# Tuning a minibinder against threonylcarbamoyl-AMP synthase

The target is threonylcarbamoyl-AMP synthase from Shewanella amazonensis, an enzyme that makes a precursor for tRNA modification. Its site combines loops, strands and helical segments, with several basic side chains among polar and hydrophobic patches.

Target sequence: MLQVTPSQISGIIESGGVVAYPTEAVYGLGCDPDNDTAIQKLLAVKQRPWEKGLILIASSFDQLKPYIDLSRVTEAQLQAAFDKWPGPFTFVIPAKADVSPMLRGCFDTIAVRVSAHQDVRAMCYACQKPLVSTSANLAGEQPALTLAEVQTQLGDKIDAVVLGALGQSCQPSTIIDIQTGHIFRQG

The starting design, an 84-residue helical minibinder: QLKNLSEEEAKEVGRELAKKWARSTKTLVEVFEEFIEENEGVPREELKKIMEFMLENIALDLDEGHEAMMFDKQKKELEKLFNQ

A model of the two together, with the target as the first chain:
């Protein structure tokens, strides 16, 4: 497992690498959202069925637009997300029809977040796209909170870990349905 | 036998069931019903402890939008059936 900075990650992502990185509350695991082979590798590392989907984490809403079906979202619903972003809030939003099933799972929606975390923003900016995001752990295990825990649980299974610190929260993001405002999980 | 579990033993069983749910396409009802079928004679009070620990473990590990949606719905289904 290579240890890299946020600015060094883009080449690894472009090559289809699976990387761990710090987020607001836990280490995330990610890859190129436009590379199905990389996503399959990530799902295999986690032992996660594709049907459950993954999230996209981004530095701006513009990075997320290619994955979202804006025709199914009102301006008021988008404003509710913009009032929370950048921040530790994940919205479930209608997905474009051509978004990979491995990202959206067996749903016609996709889970997305515009992060306030400085290193996440730097990584997404360097890659010029959002990253796949899920917790850095084998499915059903405890999420990694430290580099040592990433190394213990995933060190022989992933390509790199990004050096940095977690954000200010010990809690996962708040998860909201953009169309109804329903909160699935309060962070 | 799982007839008189300590709190820590019930937590471990709950954790194992949470992993089974997280790594498959099975519903919570399916996971828990399979557990009951494989472990005959577990008293209802112990089953309730195990169920609560399983649900607690899943809730602590939810960092996915759709997984949280699935959990919210399936938790309600499991609780309804168990409390009938």
């Amino acid at each position: 497992m290579l240890q890299v900075t946020p600015s060094q990650i883009s080449g690894i992502i472009e090559s289809g690498g699976v990387v761990a990185y710090p987020t607001e509350a836990v280490y995330g695991l990610g890859c190129d959202p436009d590379n199905d082979t990389a996503i399959q590798k990530l799902l295999a590392v986690k032992q996660r069925p594709w049907e459950k989907g993954l999230i996209l984490i981004a530095s701006s809403f513009d990075q997320l637009k290619p994955y979202i079906d804006l025709s199914r979202v009102t301006e008021a619903q988008l404003q509710a997300a913009f009032d929370k972003w950048p921040g530790p809030f994940t919205f479930v939003i209608p997905a474009k029809a051509d978004v990979s099933p491995m990202l959206r799972g067996c749903f016609d929606t996709i889970a997305v977040r515009v992060s306030a975390h400085q290193d996440v923003r730097a990584m997404c900016y360097a890659c010029q796209k959002p990253l796949v995001s899920t917790s850095a752990n084998l499915a059903g295990e405890q999420p990694a909170l430290t580099l040592a825990e990433v190394q213990t649980q995933l060190g022989d299974k992933i390509d790199a870990v990004v050096l940095g610190a977690l954000g200010q929260s010990c809690q996962p993001s708040t998860i909201i349905d953009i169309q109804t405002g329903h909160i699935f999980r309060q962070g | 036998q799982l007839k008189n579990l300590s709190e820590e033993e019930a937590k471990e069983v709950g954790r194992e069931l949470a992993k089974k749910w997280a790594r498959s396409t099975k519903t919570l009802v399916e996971v828990f019903e399979e557990f009951i079928e494989e472990n005959e004679g577990v008293p209802r009070e112990e089953l309730k402890k195990i169920m609560e620990f399983m649900l607690e473990n899943i809730a602590l590990d939810l960092d996915e939008g759709h997984e949280a949606m699935m959990f919210d719905k399936q938790k309600k289904e499991l609780e309804k059936l168990f409390n009938q």

Every structure here, and every gain, loss or tie in binding, is computed rather than measured. Mutations always refer to the binder, and target residues are identified as such.

## 1. N57H + L60Q + D72Y

N57H + L60Q + D72Y is predicted to bind more tightly than the start and becomes the best design so far. Where N57 had no stable contact, H57 hydrogen-bonds to the backbone of target G140. Y72 lies against target R185, a common aromatic–arginine pairing, while Q60 only grazes the surface. Their contributions cannot be separated.

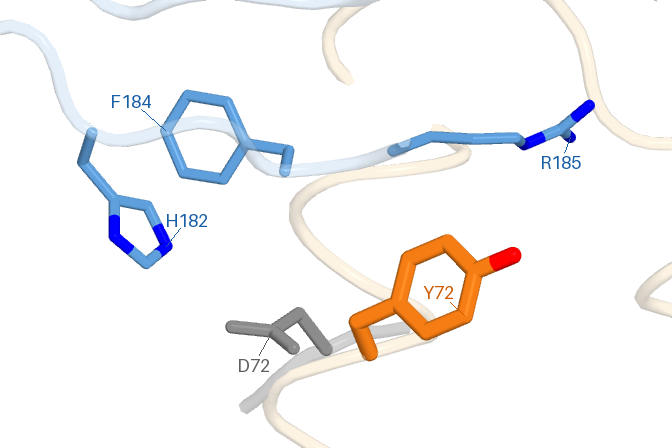
D72Y near target H182, F184 and R185, with the old side chain gray, the new one orange and target residues blue. In every panel, a dashed line is a polar contact in that particular model; the description keeps to bonds found in a majority of the models.

## 2. W21V + R23F

The calculation strongly disfavors W21V + R23F. V21 keeps the backbone hydrogen bond to target K52. F23 still rests on target Q47 and A139, but cannot reproduce arginine's hydrogen bonds to them or its salt bridge with target E141. Packing alone may be a poor substitute here.

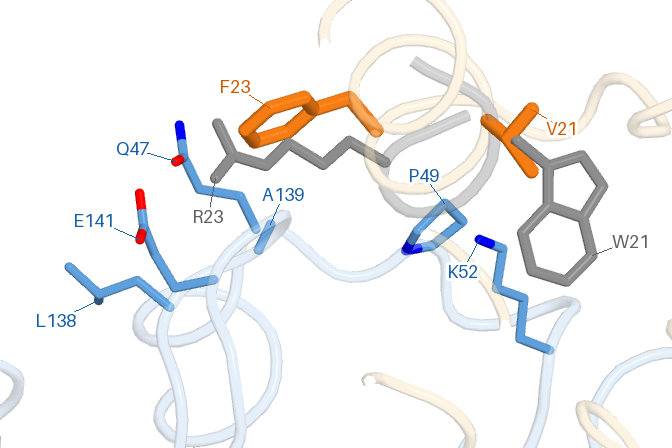
W21V + R23F beside target Q47, K52, A139 and E141.

## 3. R23L + S24W

R23L + S24W is predicted to bind much more weakly. W24 finds new packing against target E51, K52 and F107, but L23 gives up arginine's polar network and merely brushes target P49. Losing R23 is a plausible cause shared with the previous mutant, although neither isolates it.

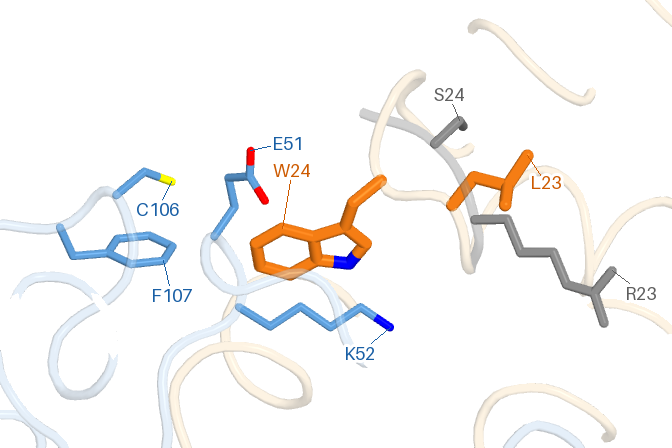
R23L + S24W near target E51, K52 and F107, with the old binder overlaid on the new pose.

## 4. L62G + M70D

Predicted binding weakens with L62G + M70D. Position 62 makes little contact before or after, whereas M70 had packed against target K52 and F107 and D70 finds no lasting partner. A short, charged side chain probably suits that aromatic surface poorly, and glycine may also loosen the binder's loop.

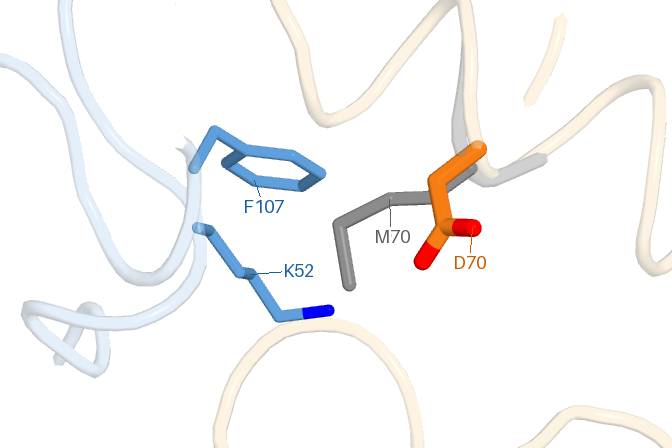
M70D beside target K52 and F107.

## 5. D61T + L62E

D61T + L62E is favored by the calculation and carried forward. D61 had hydrogen-bonded to target N137 and G140; T61 instead fits along target G140, E141 and Q142. E62 turns a glancing contact with target R185 into a salt bridge. Either the compact fit or the charge pairing could help.

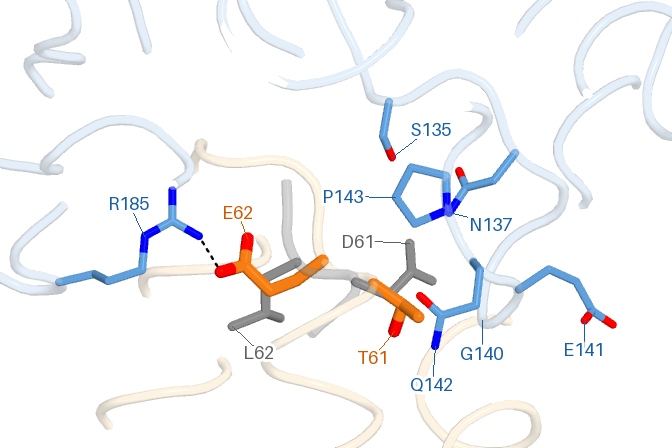
D61T + L62E with target N137, G140, E141, Q142 and R185.

## 6. T61H + E62Y

Compared with the best design so far, T61H + E62Y is predicted to bind more weakly. H61 shifts from target G140 and E141 toward Q142 and P143, suggesting that a ring sits differently on this target loop. Y62 trades the salt bridge with target R185 for packing and a backbone hydrogen bond.

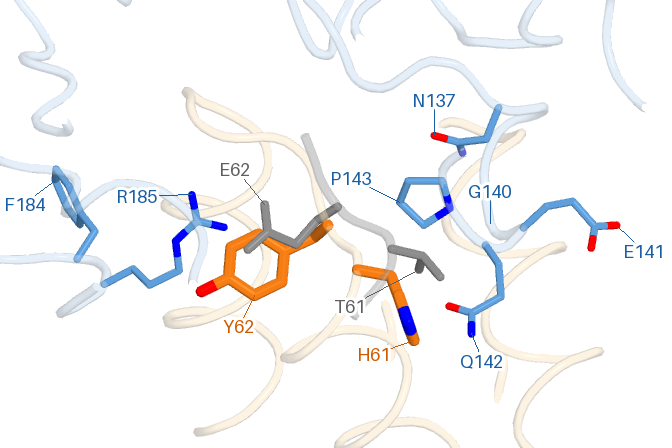
T61H + E62Y with target G140 through P143 and R185.

## 7. A22Y + E62W

A large loss of predicted affinity follows A22Y + E62W. Y22 keeps its backbone bond to target K52 but moves from target A139 to G140. W62 leaves target R185 for a patch including P172, and binder R23 loses its salt bridge with target E141. Accommodating the bulky rings may disturb neighboring contacts.

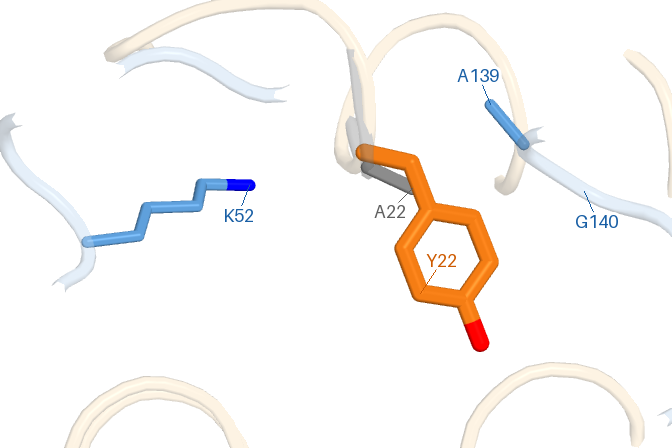
A22Y near target K52, A139 and G140.

## 8. T61F + Y72D

The calculation disfavors T61F + Y72D. F61 still touches target G140, but lacks threonine's packing against target E141 and Q142. D72 exchanges target R185 for H182 and F184. Binder E62 and E64 also lose their salt bridges, so the cost may extend beyond the mutated positions.

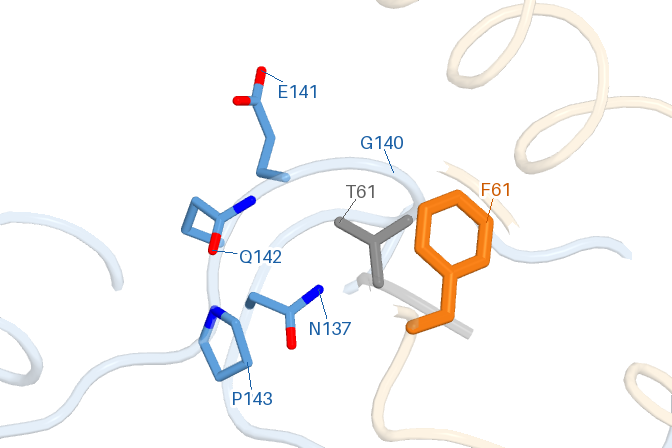
T61F beside target N137 and G140 through P143.

## 9. Q60L + T61N + Y72D

Q60L + T61N + Y72D is predicted to bind more weakly. Leucine cannot make the side-chain hydrogen bond that Q60 now forms with target Q142. N61 slides toward target P143, and D72 hydrogen-bonds to target H182 in place of tyrosine's packing on target R185. A poorer hold around target G140 to Q142 is one possible explanation.

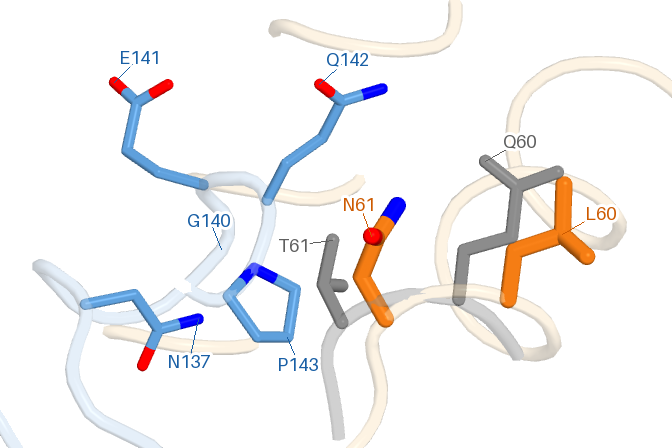
Q60L + T61N near target G140 through P143.

## 10. K19I + E64D

K19I + E64D is predicted to bind more tightly, making it the best design so far. D64 retains glutamate's salt bridge with target R113 and hydrogen bond to target S173, and adds a salt bridge with target R185. The shorter acid seems well placed between these arginines. I19 stays against target G140, while binder R15 takes over lysine's pairing with target E141. Either mutation could contribute.

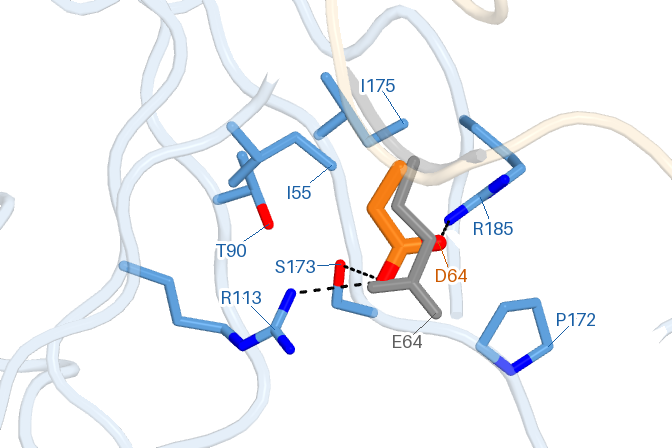
E64D among target R113, S173 and R185.

## 11. T25V + E67M + M70Q

T25V + E67M + M70Q is disfavored by the calculation. M67 still lies along target R48 and K52, but has no charge to continue glutamate's salt bridges. Q70 keeps target F107 and loses K52. These losses apparently outweigh the packing that V25 adds against target P49.

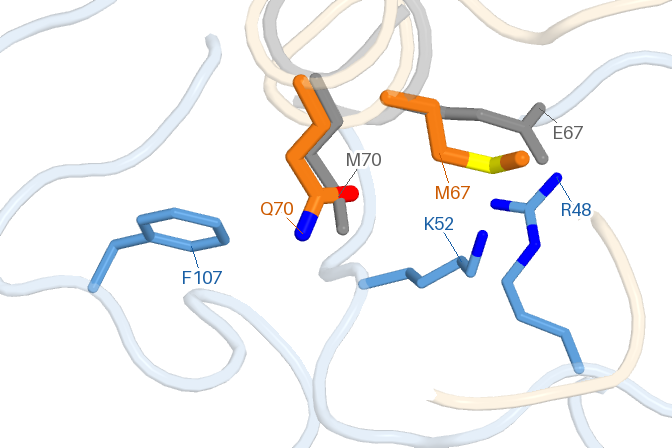
E67M + M70Q with target R48, K52 and F107.

## 12. A22R + T61R

Much weaker binding is predicted for A22R + T61R. Small residues that fitted against the target give way to long cations, with R22 close to target R48 and R61 close to target K46. Repulsion between like charges is a likely cause, and binder R23 also loses its hold on target A139 and E141.

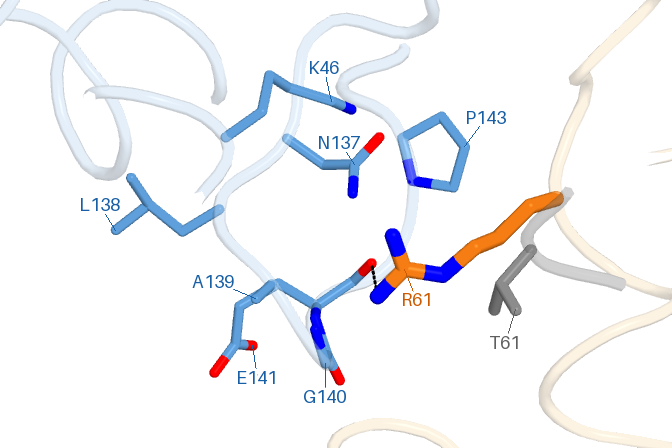
T61R near target K46, G140 and E141.

## 13. T61M + H66Y + Y72K

The calculation strongly disfavors T61M + H66Y + Y72K. Of threonine's partners, M61 retains only target G140. Y66 keeps target F107 but abandons histidine's contacts with target R104, T109 and I110 for K52. Y72, which had settled against target H182 and F184, becomes a lysine that scarcely reaches the surface. The damage may be spread across all these patches.

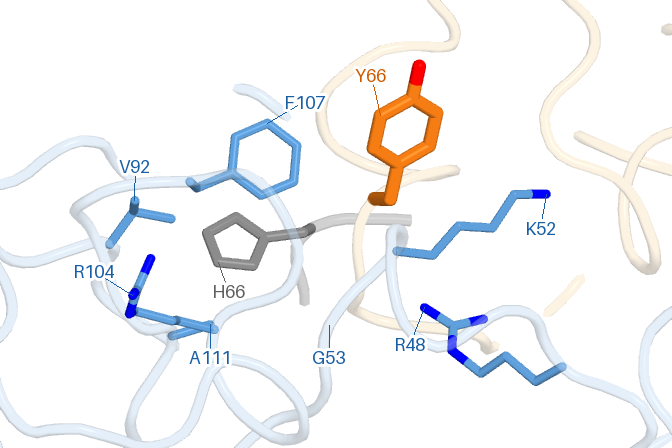
H66Y among target K52, R104 and F107.

## 14. Q1H + E62V

Q1H + E62V leaves predicted binding about the same and is not kept. Position 1 has no stable target contact in either form. V62 loses the salt bridge with target R185, which suggests that this pairing is dispensable, perhaps because binder D64 also engages that arginine.

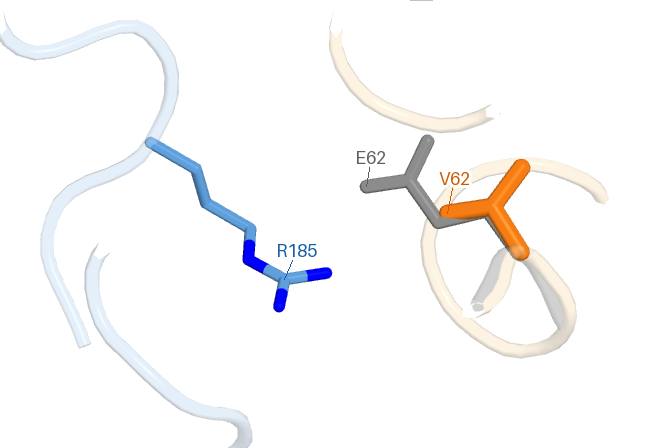
E62V beside target R185.

## 15. H66Y + E67A

H66Y + E67A is predicted to bind more weakly. This time Y66 keeps histidine's partners and adds target K52, G53 and A111. A67, however, forfeits the salt bridges with target R48 and K52. As in mutant 11, the missing charge may matter, and broader contact nearby does not guarantee a gain.

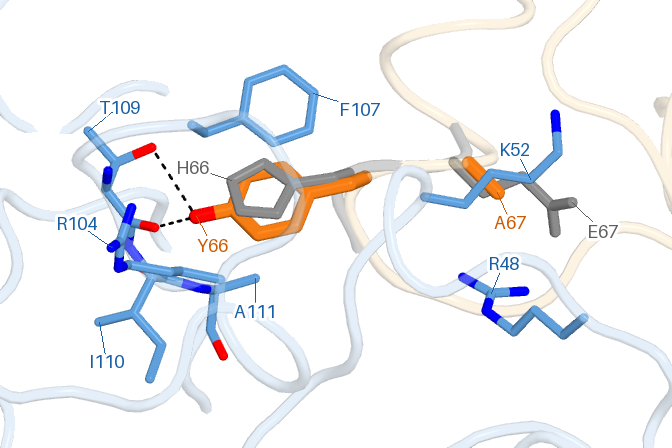
H66Y + E67A with target R48, K52, F107 and T109.

## 16. R15H + D63Y

Predicted affinity falls with R15H + D63Y. H15 loses arginine's salt bridge with target E141. D63 had paired with target R48, hydrogen-bonded to target T134 and R185, and touched target I55; Y63 simply leans on target R185. Each mutation removes a charge pair, so either could be responsible.

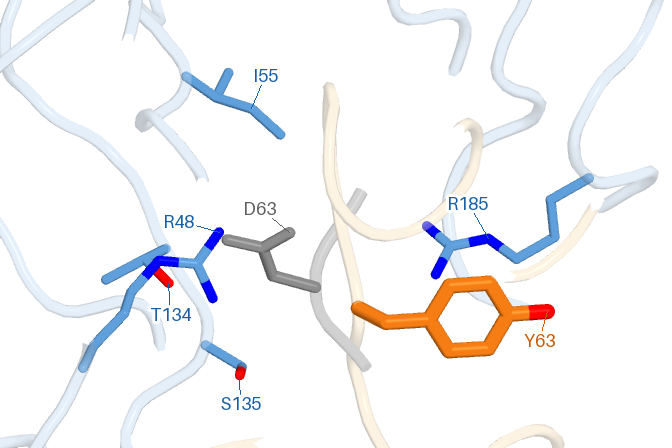
D63Y among target R48, I55, T134 and R185.

## 17. R23L + E67Y

R23L + E67Y is disfavored by the calculation. L23 preserves only the packing against target Q47. Y67 covers target R48 and K52 and gains a backbone hydrogen bond, but cannot form salt bridges. Again, neutral replacements appear to serve these charged patches less well.

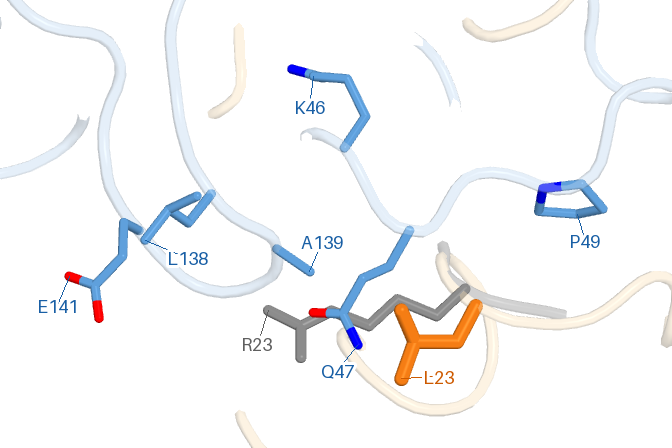
R23L near target Q47, A139 and E141.

## 18. D64Y + G65V

D64Y + G65V is predicted to bind far more weakly. Y64 loses aspartate's links to target R113, S173 and R185. V65 presses against target I55, T90 and I175, where glycine made little contact. Binder W21 and A22 also lose their backbone bonds to target K52, hinting that a bulkier loop shifts the binder.

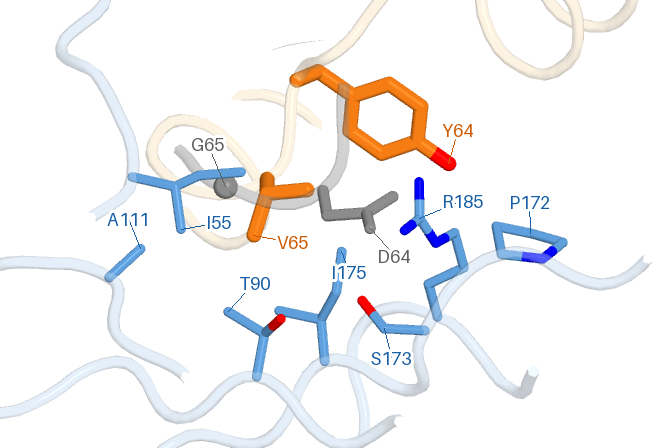
D64Y + G65V with target I55, T90, S173, I175 and R185.

## 19. I19K + T61F + G65L

The calculation strongly disfavors I19K + T61F + G65L. K19 regains its salt bridge with target E141 as binder R15 loses its own. F61 shifts toward target P143, without threonine's backbone bond to target N137. L65 reaches target V92, F107 and A111, but the loop may need glycine's small size or flexibility more than extra packing.

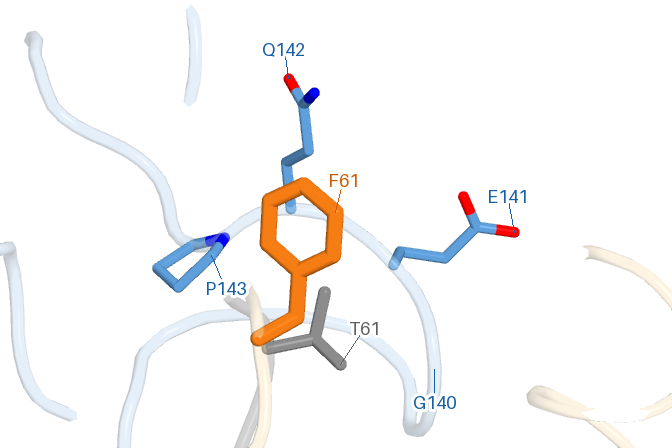
T61F beside target G140 through P143.

## The resulting design

The best design overall carries K19I + N57H + L60Q + D61T + L62E + E64D + D72Y, from mutants 1, 5 and 10, and is predicted to bind much more tightly than the start.

Its sequence: QLKNLSEEEAKEVGRELAIKWARSTKTLVEVFEEFIEENEGVPREELKKIMEFMLEHIAQTEDDGHEAMMFYKQKKELEKLFNQ

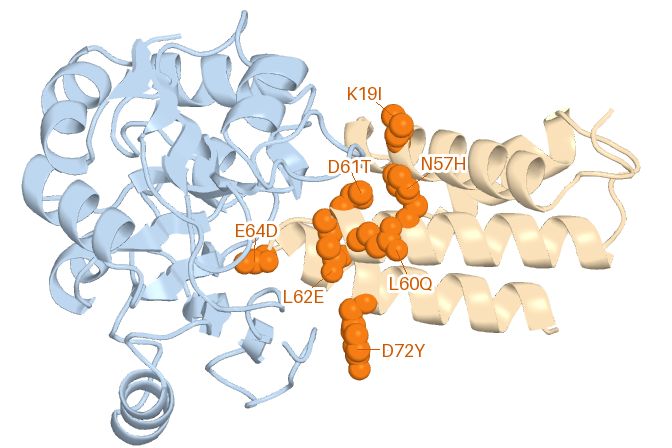
The final complex, with the target pale blue, the binder pale orange and side chains that differ from the start as orange spheres.

## What this target wants from a binder

Because the mutations come in groups, preferences at single positions are inferences. Above all, the predictions favor acids facing the target's basic residues: D63 at target R48, D64 between target R113 and R185, and E67 at target R48 and K52. The acid at binder position 62 appears optional.

Along the target loop from N137 to Q142, they favor arginines at binder positions 15 and 23 to pair with target E141, hydrogen-bonding residues at 57 and 60, and a compact threonine at 61. Binder H66, M69, M70 and Y72 supply ring and methionine packing around target F107 and F184.

The calculations disfavor mutants that make binder R23 hydrophobic, neutralize positions 63, 64 or 67, make M70 polar, or bring positive charge near target K46 and R48. They also favor keeping binder A22 and G65 small, even where larger side chains would touch more of the target.